User: What chemical problem does this site on bacterial acylphosphatase pose for an antibody?

Expert: It mixes charged side chains, including several arginines, with aromatic and aliphatic ones. A binder has to cover the greasy surfaces while offering partners to any charges it takes out of water.

User: Here is the target: MTDVHHETIIFSGHVQGVGFRYSTLQIAKEFEVAGFVRNLPDGRVHVEVEGRADEIEAFVAMIHERMHGLVRKTERSSDRRPRQFTGFMIR

And here is the starting antibody Fv: VH: EVQLVESGGGLVQPGGSLRLSCAASGFTFSYYLMNWVRQAPGKGLEWVGQIETKSISYTTHYAESVKGRFTISRDDSKNSLYLQMNSLKTEDTAVYYCAREPLNAGGFDYWGQGTTVTVSS VL: DIVMTQTPLSLSVTPGQPASISCKSSQSLQDGDNNYFLNWVLQKPGQSPQRLIYEASNRASGVPDRFSGSGSGTDFTLKISRVEAEDVGVYYCMQNDSGYTFGQGTKLEIK

How do they meet?

Expert: All structures and outcomes here are computed predictions, plausible but untested by experiment. H: and L: mark the heavy and light chains, target residues have no prefix, and numbering runs sequentially along each chain.

H:E52 forms a salt bridge with R38, against which H:L33 and H:L103 also rest. H:I56 covers I10, L40 and H46, and H:H61 lies against P41 and D42. L:D31 and L:D97 both pair with R21 on a helix, L:N35 and L:F37 meet I90, and L:S98 hydrogen-bonds to Q16.

User: What does L:D31→Y do?

Expert: Computed binding goes down sharply. The aspartate in CDR-L1 touches R21, Y22 and I90 and offsets the charge of R21. Tyrosine is neutral and much larger, and either property could be responsible, but the mutant has no reliable pose to inspect.

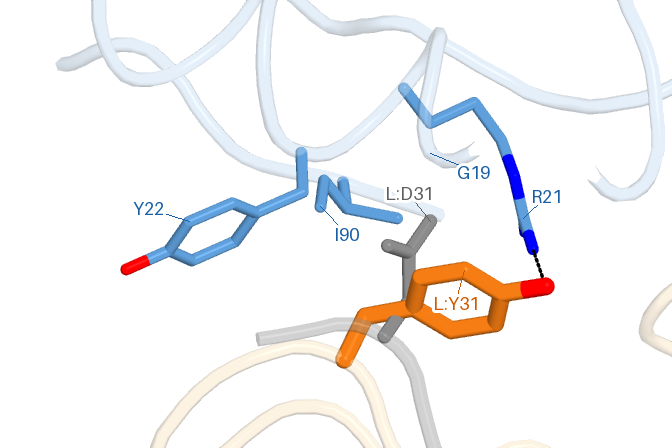
L:D31→Y, with the old side chain gray, the new one orange, and target residues G19, R21, Y22 and I90 blue. Throughout, dashed lines are the polar contacts of just the one model drawn; the text follows the consensus of the predictions, so the two can differ.

User: And H:A105→V?

Expert: It scores level with the starting design, which remains the current lead. Alanine and valine alike only graze R91 from CDR-H3, so the added methyl groups apparently find little to cover.

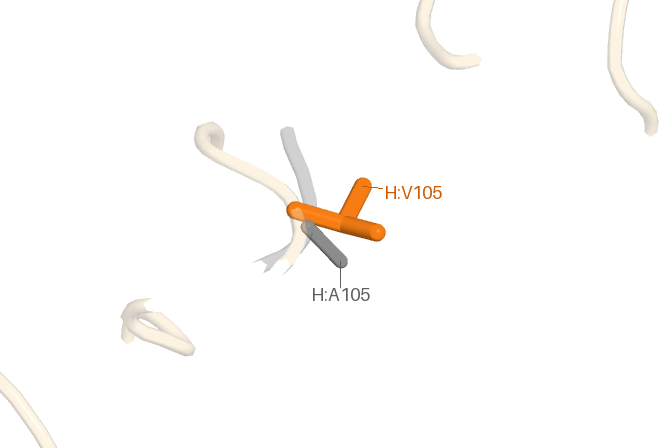
H:A105→V, with no target residue near enough to draw.

User: How about H:I56→D?

Expert: This mutant scores below the current lead. Isoleucine in CDR-H2 lies across I10, L40 and H46 on the target's strands. With aspartate the antibody shifts, placing the new carboxylate against F36 and near the similarly charged E48.

Elsewhere, hydrogen bonds form from H:Q50 to R38 and, through backbone, between H:S55 and R81. H:L103 trades packing against F36 for R91, while H:H61 loses D42 and L:N35 loses I90. The gains seemingly fail to repay the lost packing and the repulsion.

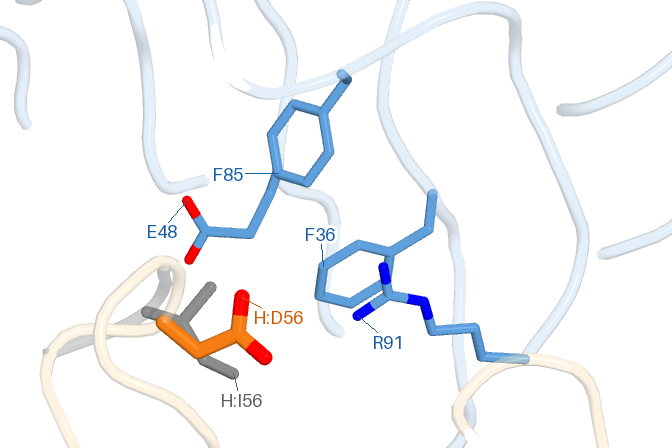
H:I56→D near F36, E48, F85 and R91, with the old binder laid onto the new pose.

User: What happens with L:F37→Y?

Expert: The mutation is predicted to impair binding. Phenylalanine in CDR-L1 contacts R21, I90 and R91, whereas tyrosine keeps only R21. Accommodating the hydroxyl may draw the ring away from the target's last two residues.

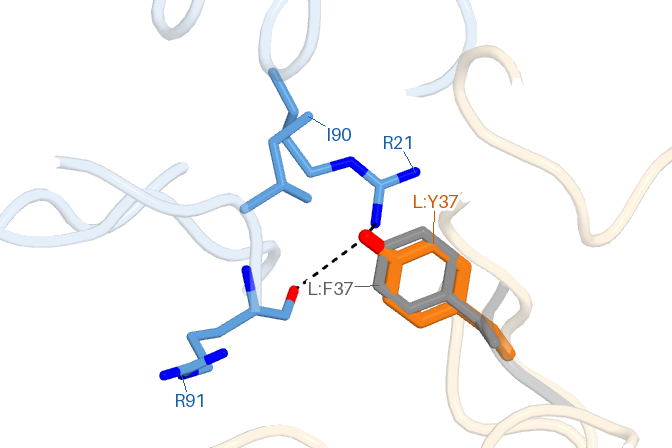
L:F37→Y beside R21, I90 and R91.

User: And H:P102→D?

Expert: It scores far below the current lead. This proline has no lasting contact with the target, and the mutant's placement is uncertain, so contacts don't explain the result. Proline restricts the backbone and may hold CDR-H3 in a useful shape.

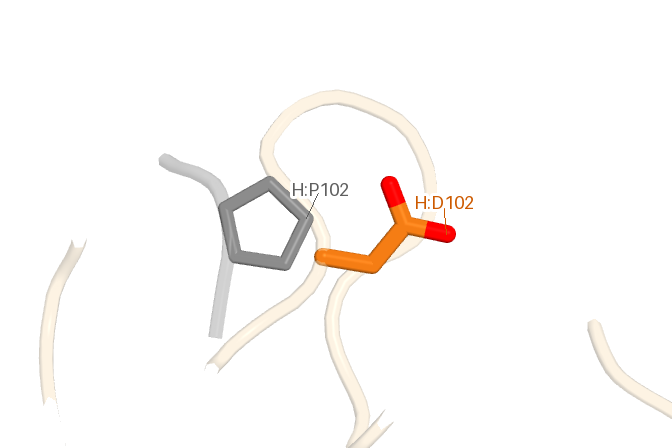
H:P102→D, with no target residue within drawing range.

User: What about H:I56→L?

Expert: Computed binding goes down. Isoleucine's fit against I10, L40 and H46 gives way to a complex that cannot be modelled with confidence. Leucine is similarly hydrophobic but branches one carbon farther out. Taken with the aspartate mutant, this suggests that the patch is sensitive to shape as well as polarity.

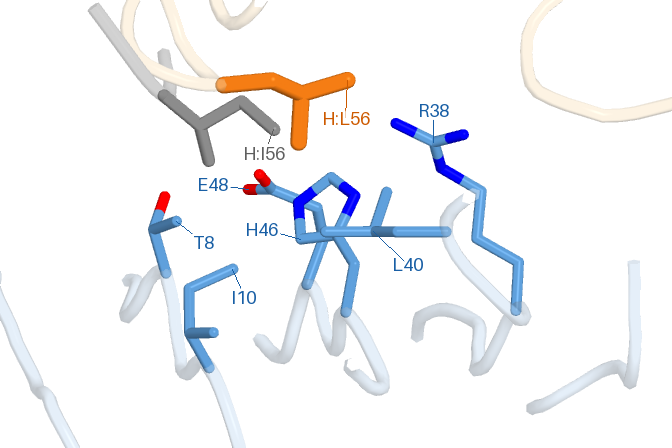
H:I56→L laid onto the earlier pose, among T8, I10, R38, L40, H46 and E48.

User: How does H:L103→V fare?

Expert: Predicted binding is essentially unchanged, and the lead keeps leucine. That CDR-H3 residue rests on F36 and R38 and makes a backbone hydrogen bond with R91. Valine retains only F36, and the contacts leave it unclear why the losses cost so little.

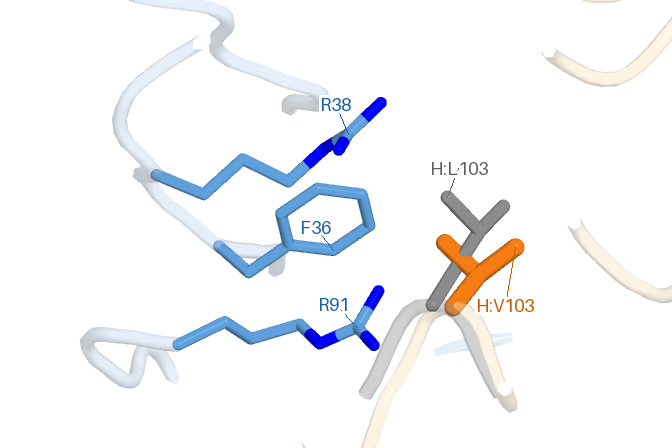
H:L103→V beside F36, R38 and R91.

User: What does L:G32→Y do?

Expert: It is predicted to impair binding severely. The CDR-L1 glycine only brushes Y22, and no dependable pose emerges with tyrosine. The ring may lack room, or the loop may need backbone angles that glycine adopts most easily.

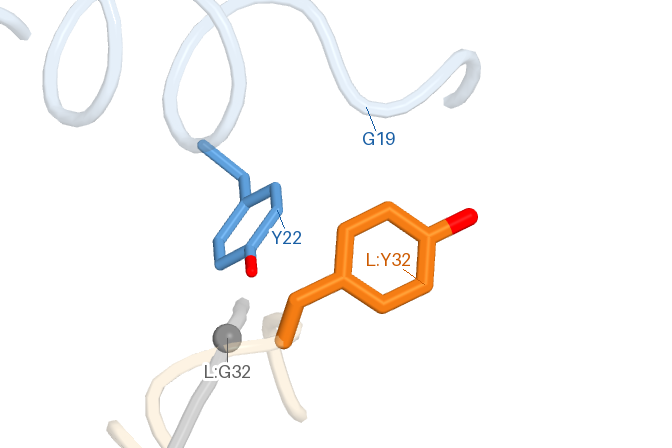
L:G32→Y near G19 and Y22.

User: And L:F37→T?

Expert: The mutant scores far below the current lead. It gives up the ring spanning R21, I90 and R91, and its position on the target is unresolved. Threonine is probably too short to bridge them. Since tyrosine also falls short, both size and a nonpolar ring edge seem to matter.

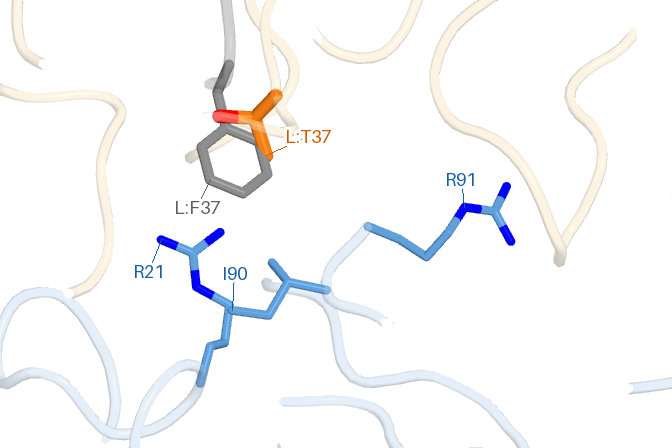
L:F37→T beside R21, I90 and R91.

User: What comes of L:G99→Y?

Expert: Computed binding drops steeply. Glycine in CDR-L3 makes only glancing contact with P41, in a target loop. Crowding by tyrosine is a reasonable guess, though there is no trustworthy pose to confirm it.

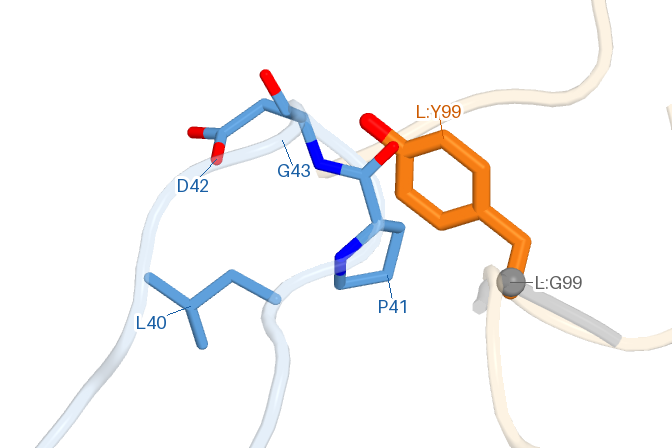
L:G99→Y laid onto the earlier pose, near L40, P41, D42 and G43.

User: And L:G99→E?

Expert: This too scores far below the current lead, again without a settled pose. An aromatic and an acid fare alike near P41, which suggests that the position depends on glycine's small size or backbone freedom.

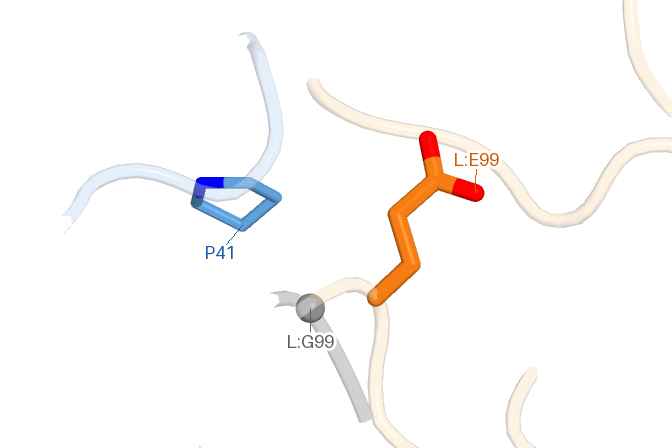
L:G99→E near P41.

User: What about L:Y100→A?

Expert: Predicted binding goes down a long way. The tyrosine scarcely reaches P41 and the mutant cannot be placed reliably, so direct contacts offer little explanation. The ring may instead support CDR-L3 or its packing against the heavy chain.

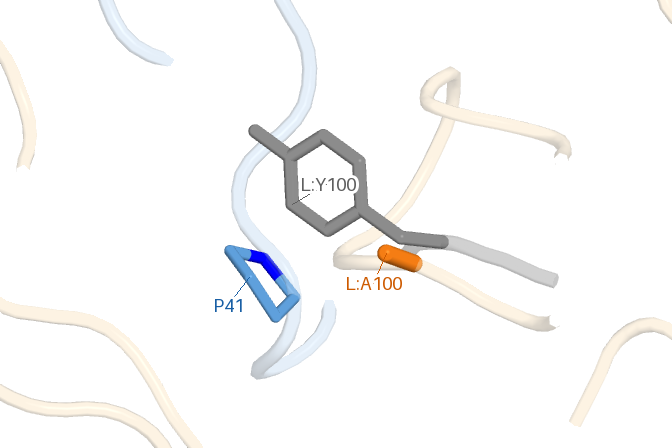
L:Y100→A near P41.

User: How does H:N104→L fare?

Expert: It is predicted to improve binding, and this mutant becomes the current lead. Asparagine in CDR-H3 merely skims R91. Leucine settles against F36 and F85 and forms a backbone hydrogen bond with R91. A nonpolar side chain likely suits those aromatic rings better than an amide does, and may also help position the backbone.

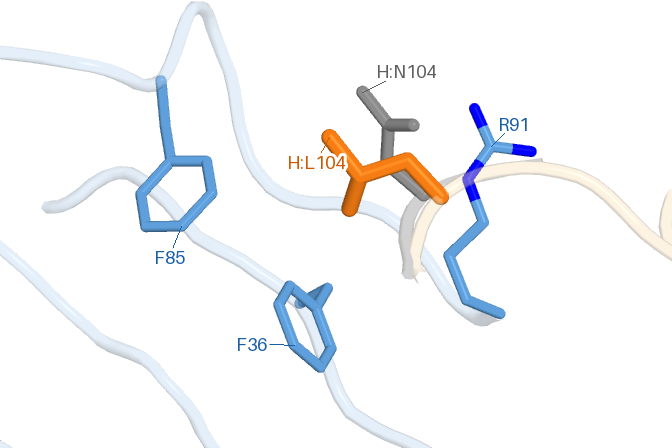
H:N104→L beside F36, F85 and R91.

User: What does L:D31→E do?

Expert: It scores above the current lead and is carried forward alongside H:L104. In the design it replaces, aspartate packs and pairs with R21 alone. Glutamate keeps that salt bridge, lies against both R21 and Y22, and hydrogen-bonds to the backbone of each. Unlike tyrosine it preserves the charge, and its extra methylene probably brings the carboxylate within reach of the helix's backbone NH groups.

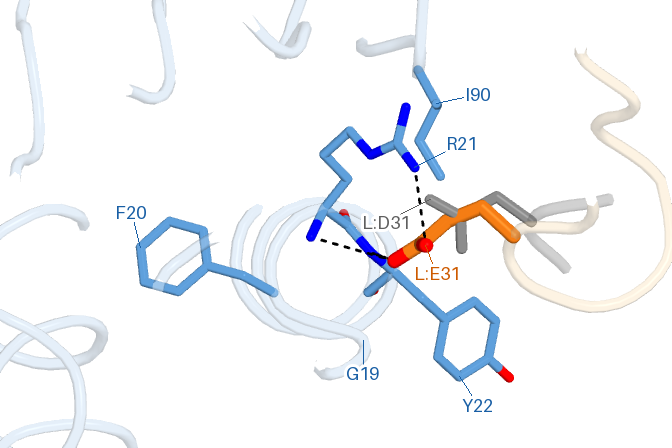
L:D31→E among G19, F20, R21, Y22 and I90.

User: And H:A105→S?

Expert: Computed binding holds about steady, so alanine stays. Serine, like alanine and valine, has only marginal contact with R91, and its hydroxyl appears to gain no partner on the target.

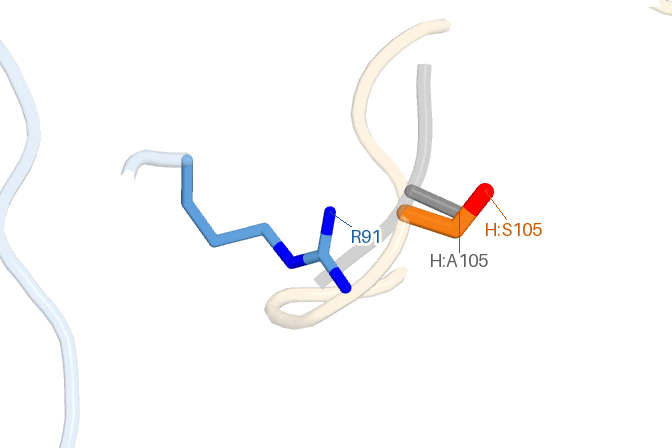
H:A105→S near R91.

User: Which design comes out best overall?

Expert: The one combining H:N104→L and L:D31→E, which scores far above the start and has a confidently predicted interface.

Its sequence is: VH: EVQLVESGGGLVQPGGSLRLSCAASGFTFSYYLMNWVRQAPGKGLEWVGQIETKSISYTTHYAESVKGRFTISRDDSKNSLYLQMNSLKTEDTAVYYCAREPLLAGGFDYWGQGTTVTVSS VL: DIVMTQTPLSLSVTPGQPASISCKSSQSLQEGDNNYFLNWVLQKPGQSPQRLIYEASNRASGVPDRFSGSGSGTDFTLKISRVEAEDVGVYYCMQNDSGYTFGQGTKLEIK

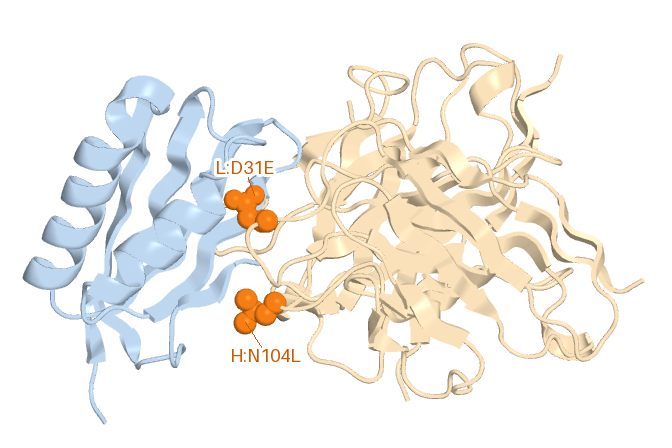
The final complex, with the target pale blue, the binder pale orange, and H:L104 and L:E31 as orange spheres.

User: So what does this target want from a binder?

Expert: The predictions favor acids facing two arginines: H:E52 at R38, and L:E31 and L:D97 at R21, with the longer acid at L:31 also reaching the helix backbone. They favor well-fitted nonpolar side chains alongside: isoleucine at H:56 over I10, L40 and H46, leucine or valine at H:103 and leucine at H:104 against F36, and phenylalanine at L:37 against R21 and R91. H:H61, L:N35 and L:S98 add contacts that no mutation here probes, and H:105 accepts alanine, valine or serine.

They disfavor tyrosine at L:31, aspartate or even leucine at H:56, and tyrosine or threonine at L:37. They also favor keeping H:P102, L:G32, L:G99 and L:Y100, which hardly touch the target but may give the binding loops the shape and clearance they need.